Target, octanoyltransferase: MKTVLVDWNLIPYAEAWQRQTEWFDTLVRAKAQGEAYENRIIMCEHPHVYTLGRSGKENNMLLNDDQLKAIQATLFHIDRGGDITYHGPGQLVCYPILNLEEFHLGLKEYVHLLEEAVIRVCASYGIEAGRLEKATGVWLEGSTPRARKICAIGVRSSHYVTMHGLALNVNTDLRYFSYIHPCGFIDKGVTSLRQELKHEVPMDEVKQRLECELGRLLNEKKQQIAQ

Starting minibinder: GKEKELKKLLKKYFDKLKKEYKKNPEKFSKKELFEKSDKIFKKAQKIVNDKDLVFKLRKYIRKHLKEMGLSSDQILDVFDYLFGKDDGQDN

Backbone model:
């Protein structure tokens, strides 16, 4: 059907999660009935928030409730895949709410497509990024002691409809990552476009580049199926 | 080809199921709906040998279940029974 691009700007996490869930449920039900629907790609930023996914352990959050209040952050237990992560101002969050069947994508292929889009955005800034085996997301120097994640990916799907997505560090205050221990990645760093380029990067420019690369990859999948 | 064979098989057996269902929807339990749909699904799986045909199978089953008059919730429940629930767990 149709893919609509939506920018929520800076939006509280709880509100974004509720809106995602509503569009997710609407798409799932419309598909079941053969009714018209829209795929949506949402771009946003969040105020400081930590999210624990389905495999998350409370111990991976290093701050108690009072300490979280002191840094103006919240904590949510949510239904995405993965462990704990951080969102905050300067981090580009992208939530594609898609019917993967339209693109003939399995969930693993979809995650690979999200990684590829971000890798291409990084390349457009002269940054060589890649994947790390058994560690979802986009990494710099993944096979070295200097391995560092620039984009976290955690998704949920039901009936081949997706929610949640990716978080790309653009101008992110990376100190907020020091308050968590991601499972299996304690000895690996985090980075951002700002840190790699040594200057702030316009968020709208990164949104546009991500939109372009993600759209191109999805369109290529759709055209490969067209017969 | 295989897509045409798949469409014919699904129409044949779902038309029969539709007639049985409409005779007495109240006596047609959720379990009976699942099991009869699964018998059709299992026959169709013998034809389906690639991802493209899997997605077409899913599309055709949804169409037939809708034509039986099932609600969105009922169709989703049948799909959970036939295909299992999808769930992504990435870090």
């Amino acid at each position: 059907m149709k893919t609509v691009l939506v920018d929520w700007n800076l939006i509280p996490y709880a509100e974004a999660w509720q809106r995602q869930t509503e569009w997710f449920d609407t798409l799932v039900r419309a598909k079941a009935q053969g009714e018209a629907y829209e795929n949506r790609i949402i771009m946003c930023e969040h105020p400081h928030v930590y999210t624990l996914g389905r495999s998350g352990k409370e111990n991976n959050m290093l701050l108690n409730d009072d300490q979280l209040k002191a840094i103006q952050a919240t904590l949510f237990h949510i239904d995405r895949g993965g462990d704990i992560t951080y969102h905050g101002p300067g981090q580009l969050v992208c939530y594609p709410i898609l019917n993967l069947e339209e693109f003939h994508l399995g969930l693993k292929e979809y995650v690979h497509l999200l990684e590829e889009a971000v890798i291409r955005v990084c390349a457009s800034y002269g940054i060589e990024a890649g994947r790390l085996e058994k560690a979802t997301g986009v990494w710099l120097e993944g096979s070295t002691p200097r391995a560092r994640k620039i984009c976290a990916i955690g998704v949920r799907s039901s009936h081949y409809v997706t929610m949640h997505g990716l978080a790309l560090n653009v101008n992110t205050d990376l100190r907020y990552f020091s308050y968590i221990h991601p499972c299996g990645f304690i000895d690996k760093g985090v980075t951002s476009l700002r840190q790699e380029l040594k200057h702030e990067v316009p968020m709208d420019e990164v949104k546009q580049r991500l939109e372009c690369e993600l759209g191109r990859l999805l369109n290529e999948k759709k055209q490969q199926i067209a017969q | 080809g295989k897509e045409k064979e798949l469409k014919k098989l699904l129409k044949k057996y779902f038309d029969k199921l539709k007639k049985e269902y409409k005779k007495n929807p109240e006596k047609f339990s959720k379990k009976e709906l699942f099991e009869k749909s699964d018998k059709i699904f299992k026959k169709a799986q013998k034809i389906v040998n690639d991802k493209d045909l899997v997605f077409k199978l899913r599309k055709y089953i949804r169409k037939h279940l809708k034509e039986m008059g099932l609600s969105s919730d009922q169709i989703l429940d049948v799909f959970d029974y036939l295909f299992g629930k999808d769930d992504g767990q990435d870090n």

All structures and binding effects here were predicted by computation, and none was measured experimentally.

## Step 1: D80N

The D80N variant was predicted to bind the target far less tightly than the starting design. D80, in binder helix 4, had formed a hydrogen bond with target H159. Asparagine is similar in size but uncharged, which suggests that the carboxylate mattered. The variant could not be placed reliably on the target, so its contacts could not confirm this.

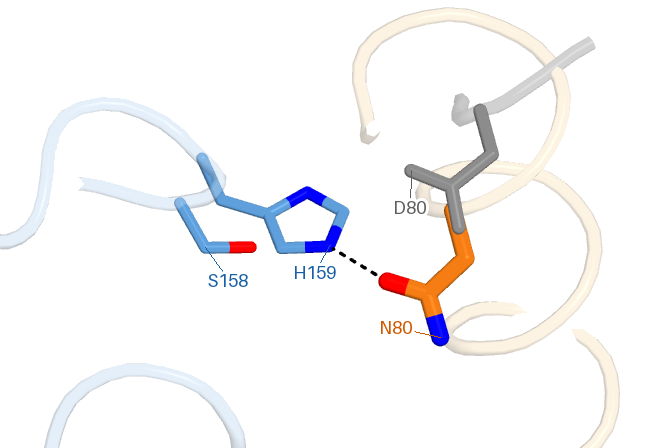
D80N beside target S158 and H159, with the old side chain in gray, the new one in orange and target residues in blue. Throughout, dashed lines are the polar contacts of just the one model drawn; some don't hold up in repeat predictions, and the text doesn't count them.

## Step 2: K66R

The K66R variant was, by prediction, a far stronger binder than the starting design. In binder helix 3, K66 had rested against target Q33 and hydrogen-bonded to its backbone. R66 bonded instead to the backbone of target K31 and A32 and lay against A32, Q33 and G34. Arginine's broad, donor-rich tip probably suited the carbonyls at the end of this target helix. K66R was carried forward into the running best.

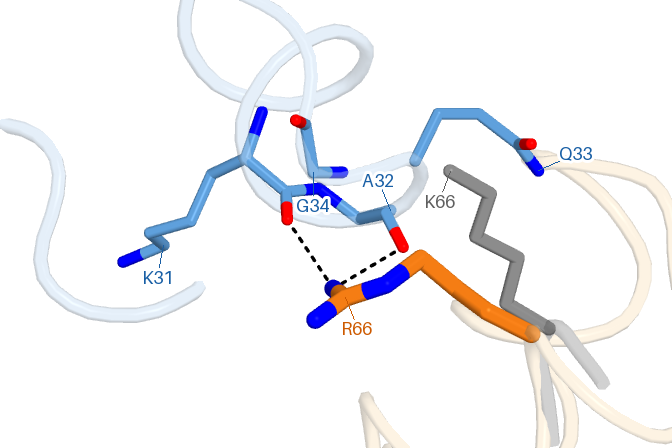
K66R with target K31, A32, Q33 and G34.

## Step 3: D87M

Introducing D87M brought a large decline in predicted binding. D87, in a binder loop, had formed salt bridges with target R54 and R156. A long, nonpolar methionine cannot pair with those charges and may have been a poor match for this polar patch. No dependable bound structure emerged for the variant, so that reading remained tentative.

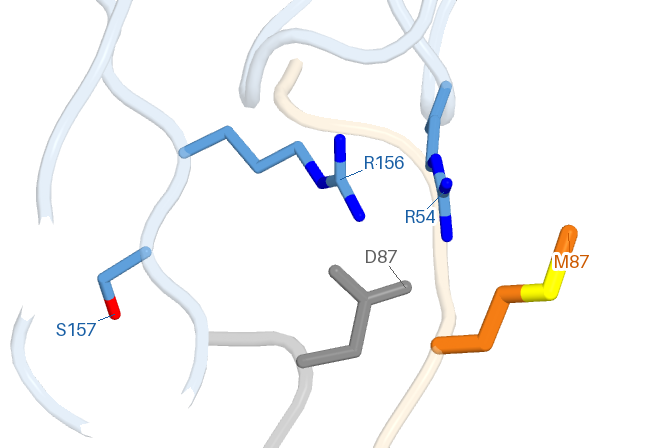
D87M, with the variant laid onto the earlier design's pose, near target R54, R156 and S157.

## Step 4: I75L

The I75L variant was expected to bind less tightly than the running best. I75, in binder helix 4, had sat against target A32, which leucine only grazed. Binder R66 also lost its packing on A32, and the backbone of binder L70 lost its hydrogen bond to target Q33, although new hydrogen bonds appeared elsewhere. Moving the side chain's branch point apparently disturbed a close fit.

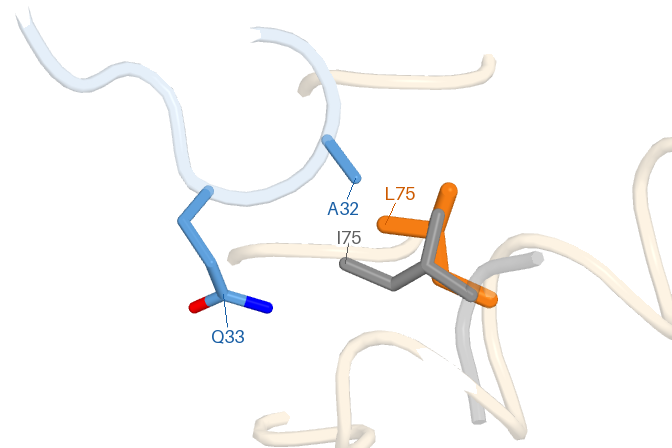
I75L next to target A32 and Q33.

## Step 5: L76F

The L76F variant was modelled as a weaker binder than the running best. At this helix 4 position, leucine and phenylalanine touched the same target residues, V28, A32 and H159. Nearby, however, binder R66 lost its bond to the target K31 backbone and its packing on A32, and binder L70 lost its bond to Q33. The larger ring may have nudged these neighbours out of place.

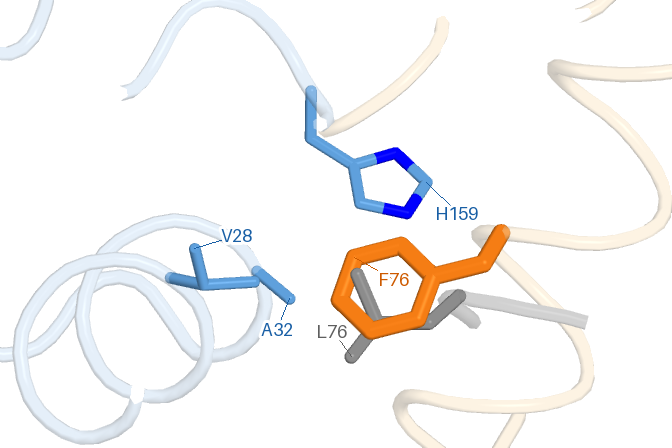
L76F among target V28, A32 and H159.

## Step 6: D90L

Introducing D90L gave an improvement in computed binding over the running best. D90, in the binder's short C-terminal strand, had touched target V111 and hydrogen-bonded to T136. Leucine gave up that bond but nestled against target L107, K108 and V111, while its backbone stayed paired with V155. This largely nonpolar site probably accommodated a hydrocarbon side chain more readily than a charge. D90L joined K66R in the running best.

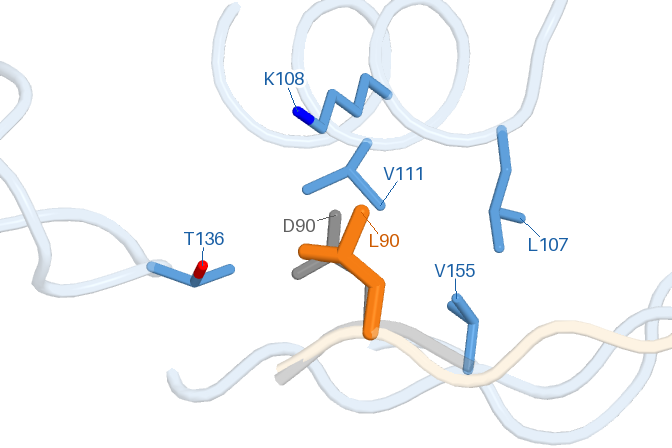
D90L with target L107, K108, V111, T136 and V155.

## Step 7: F55K

The F55K variant was predicted to bind much less tightly than the running best. From binder helix 3, F55 had pressed against target E101, H104, L105 and Y160, whereas lysine merely brushed H104. Binder K51 and D52 also lost their hydrogen bonds to H104. A slender, charged side chain apparently could not replace the ring's broad packing surface, even with the acidic E101 nearby.

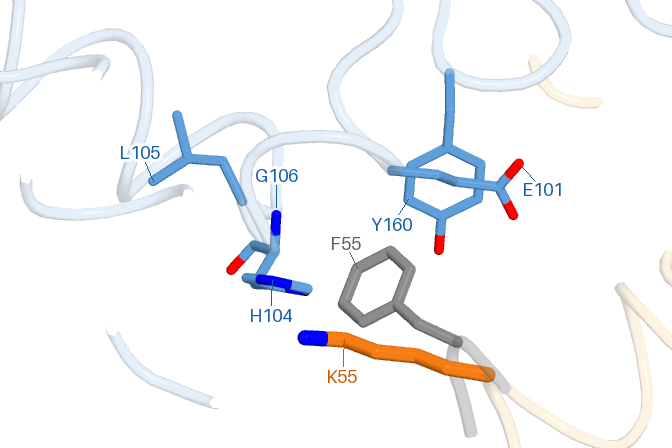
F55K near target E101, H104, L105, G106 and Y160.

## Step 8: S72N

The S72N variant was computed to be a much weaker binder than the running best. Like serine, asparagine at this helix 4 position lay against target R29 and Q33. Yet binder R66 lost its hydrogen bonds to the backbone of target K31 and A32, and binder L70 lost its bond to Q33. The extra bulk may have held the binder away from the end of the target helix.

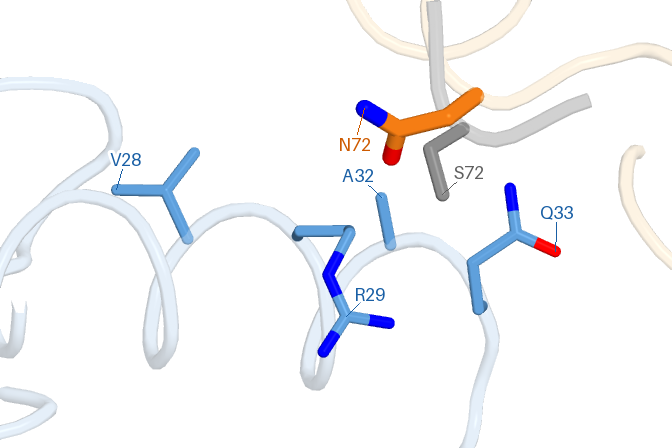
S72N beside target V28, R29, A32 and Q33.

## Step 9: R66T

Introducing R66T led to a decline in predicted binding. Threonine retained a hydrogen bond to the backbone of target A32 and still touched Q33, but it lacked arginine's bond to the K31 backbone and its packing on A32 and G34. The short polar side chain seemed able to do only part of arginine's job, and R66 stayed.

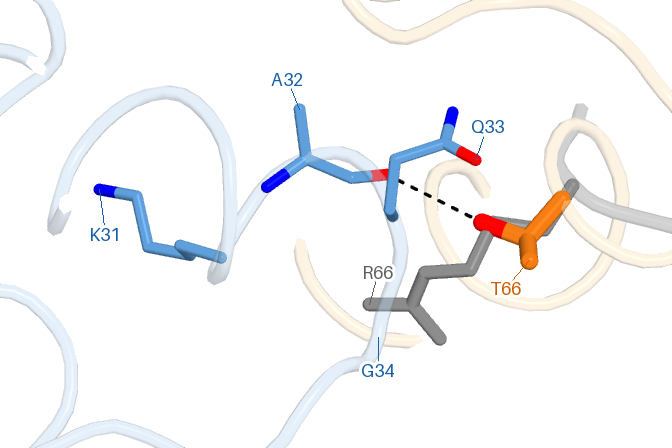
R66T with target K31, A32, Q33 and G34.

## Step 10: I75V

The I75V variant was expected to bind far less tightly than the running best. Valine, one carbon smaller than isoleucine, still contacted target A32. Binder R66, however, lost its packing on A32 and its bonds to the K31 and A32 backbone. Together with I75L, this suggested that isoleucine's particular shape helped set the position from which R66 reached the target.

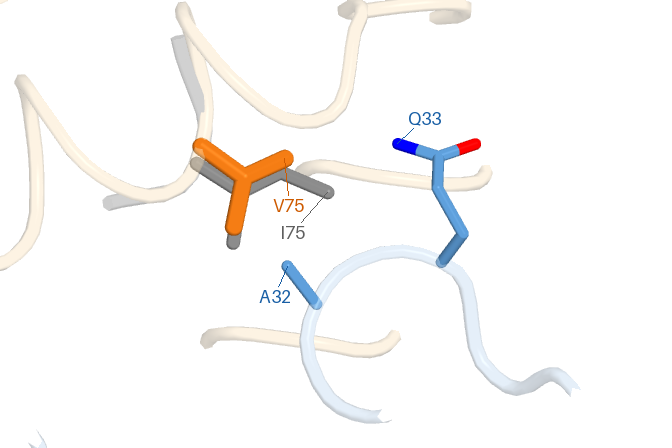
I75V next to target A32 and Q33.

## Step 11: F79S

The F79S variant was a far weaker binder than the running best in the predictions. F79, in binder helix 4, had only skimmed target H159, and serine made no consistent target contact. So small a direct loss did not explain the outcome. Binder K51 also lost its bond to the target H104 backbone and its salt bridge with E109, so the ring may have supported the arrangement of the binder's own helices.

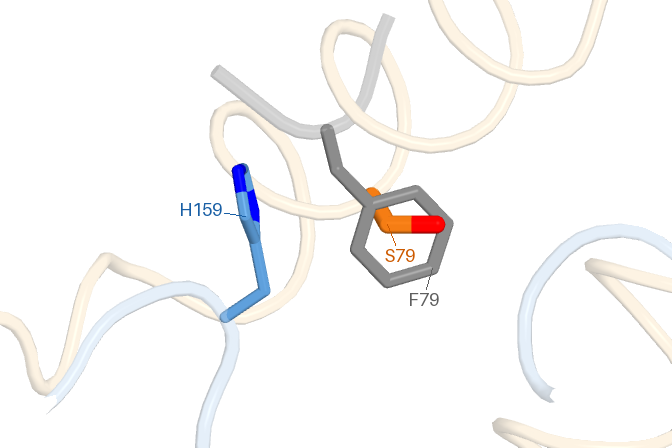
F79S near target H159.

## Step 12: R66F

Introducing R66F produced a large drop in modelled binding. Of arginine's contacts along target K31 to G34, phenylalanine retained only the packing against Q33, and binder L70 lost its backbone bond to that residue. Unlike lysine, threonine or arginine, the phenylalanine side chain has no hydrogen-bond donor. Size alone apparently could not satisfy this stretch of target backbone.

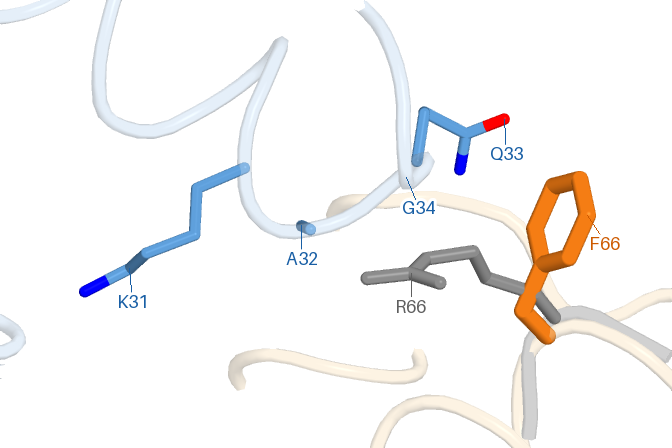
R66F with target K31, A32, Q33 and G34.

## Step 13: S72A

The S72A variant was predicted to bind more tightly than the running best. Serine had touched target R29 and Q33, while alanine touched only Q33, so no added contact accounted for the gain. Alanine is small, favors helices and has no hydroxyl to strip of water on binding. A preference for a compact residue here would also fit the S72N result. S72A was carried forward with K66R and D90L.

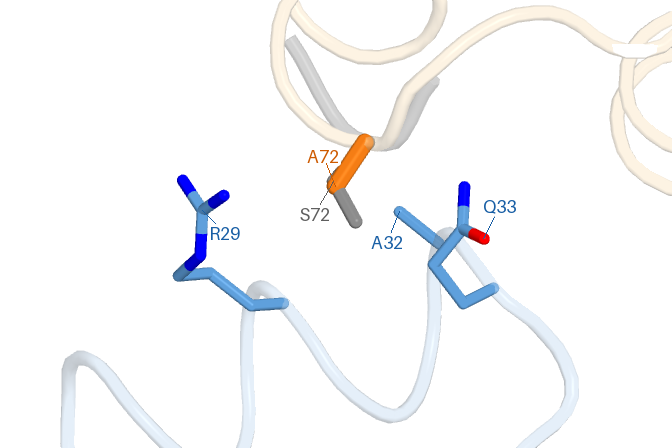
S72A beside target R29, A32 and Q33.

## Step 14: D86L

The D86L variant was modelled as a much weaker binder than the running best. D86, in the binder loop after helix 4, had leaned on target H159 and hydrogen-bonded to the backbone of Y160. Leucine touched H159 and Y160 but could not make that bond. Binder D52 also lost its bond to target H104, and binder F55 its contact with L105. The polar link probably positioned the loop in a way that nonpolar contact could not.

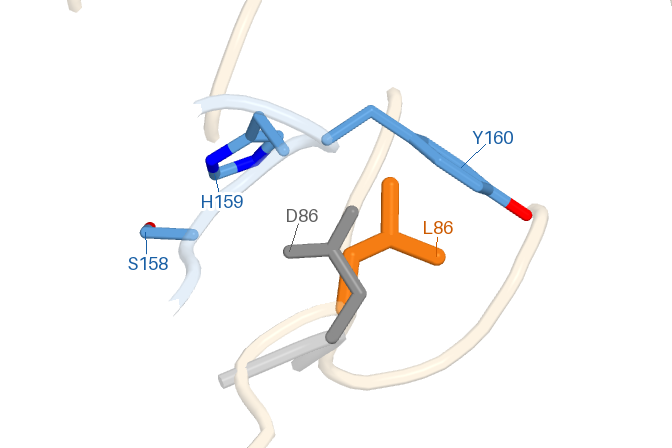
D86L with target S158, H159 and Y160.

## Step 15: F55T

Introducing F55T caused a steep decline in computed binding. Phenylalanine had spanned target E101, H104, L105 and Y160, but threonine kept no lasting contact with the target. As with F55K, binder K51 and D52 lost their hydrogen bonds to H104. Both replacements pointed to the ring as an anchor that also steadied the polar contacts around it.

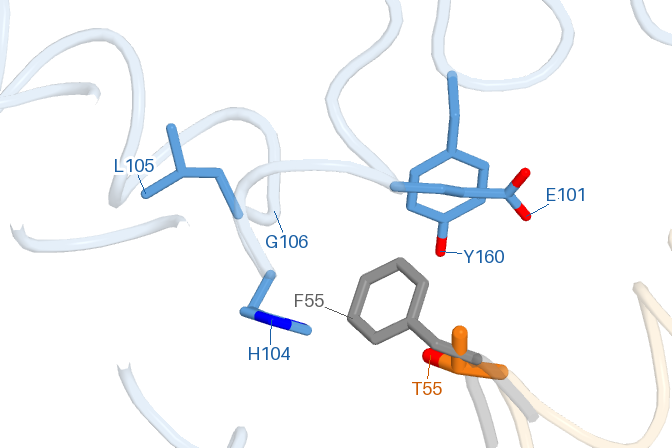
F55T near target E101, H104, L105, G106 and Y160.

## Step 16: D87G

The D87G variant was expected to bind less tightly than the running best. In that design, D87 no longer showed its earlier salt bridges and made only glancing contact with target R156, S157 and S158. Glycine grazed just S157 and S158, and binder R62 lost its packing on target A32. These changes explained little. Since methionine had also fared poorly, aspartate may have contributed a loose attraction to the nearby target arginines.

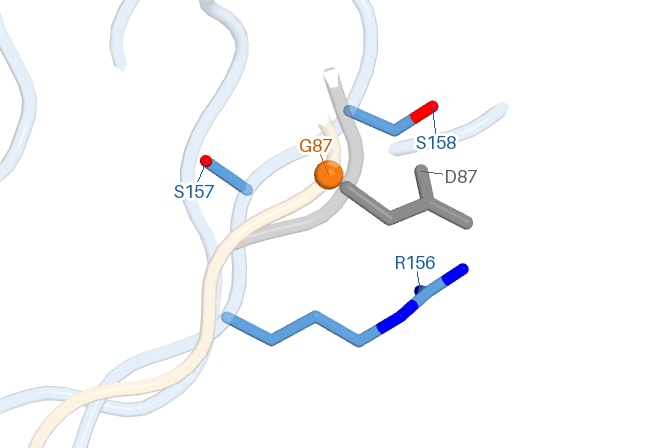
D87G beside target R156, S157 and S158.

## Step 17: I75V

The I75V variant, this time in a design carrying A72, was predicted to be a weaker binder than the running best. Valine again preserved the contact with target A32, and binder R66 again lost its bonds to the K31 and A32 backbone. Binder L70 also lost its bond to target Q33. The setback was milder than in step 10 but suggested the same dependence on isoleucine's shape.

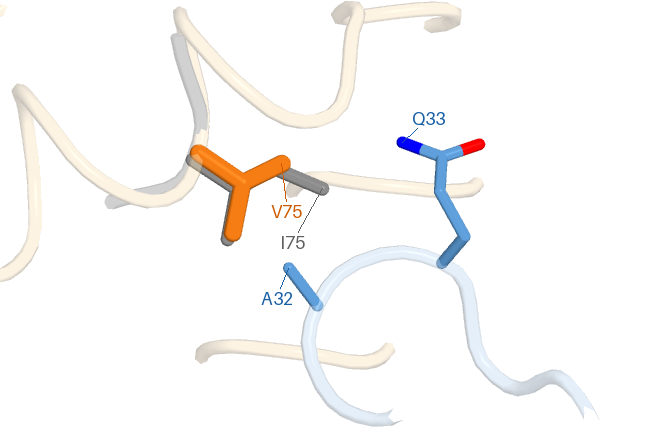
I75V with target A32 and Q33.

## The final design

The best design overall carried K66R, S72A and D90L. It was predicted to bind far better than the starting design, and its interface was modelled with confidence.

Final sequence: GKEKELKKLLKKYFDKLKKEYKKNPEKFSKKELFEKSDKIFKKAQKIVNDKDLVFKLRKYIRKHLREMGLSADQILDVFDYLFGKDDGQLN

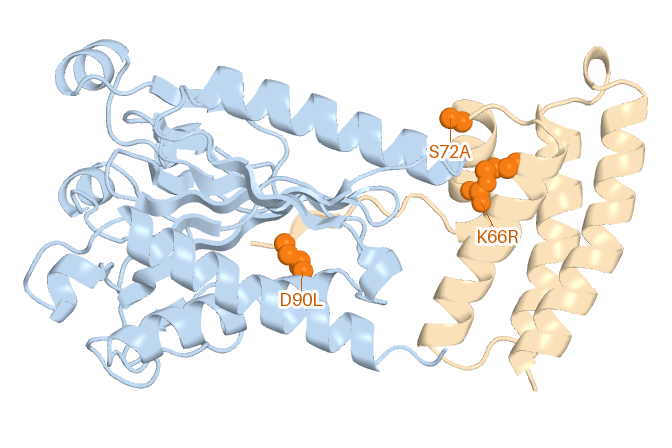
The whole final complex, with the target in pale blue, the binder in pale orange and the side chains that differ from the start as orange spheres.

## What the predictions favored

Around target V28 to G34, the predictions favored a close fit with hydrogen bonds to the target backbone. The preferred binder residues were arginine at 66 for its reach and donors, a small alanine at 72, isoleucine at 75 and leucine at 76. Replacements at 72, 75 or 76 could keep their own contacts and still disrupt those of binder R66 and L70.

At target E101, H104, L105 and Y160, they favored the aromatic ring of binder F55. They also favored retaining binder F79, although it made little direct contact. In the binder's C-terminal strand, which paired with the backbone of target V155 and S157, a nonpolar leucine at 90 suited the surface formed by target L107, K108 and V111.

Along target R156 to Y160, aspartate was preferred at binder positions 80, 86 and 87, with D80 bonding to H159 and D86 to the Y160 backbone. By these predictions, the changes to avoid were swapping those aspartates for uncharged residues, removing the ring at 55 or 79, giving up reach or donors at 66, adding bulk at 72 or 76, and reshaping the side chain at 75.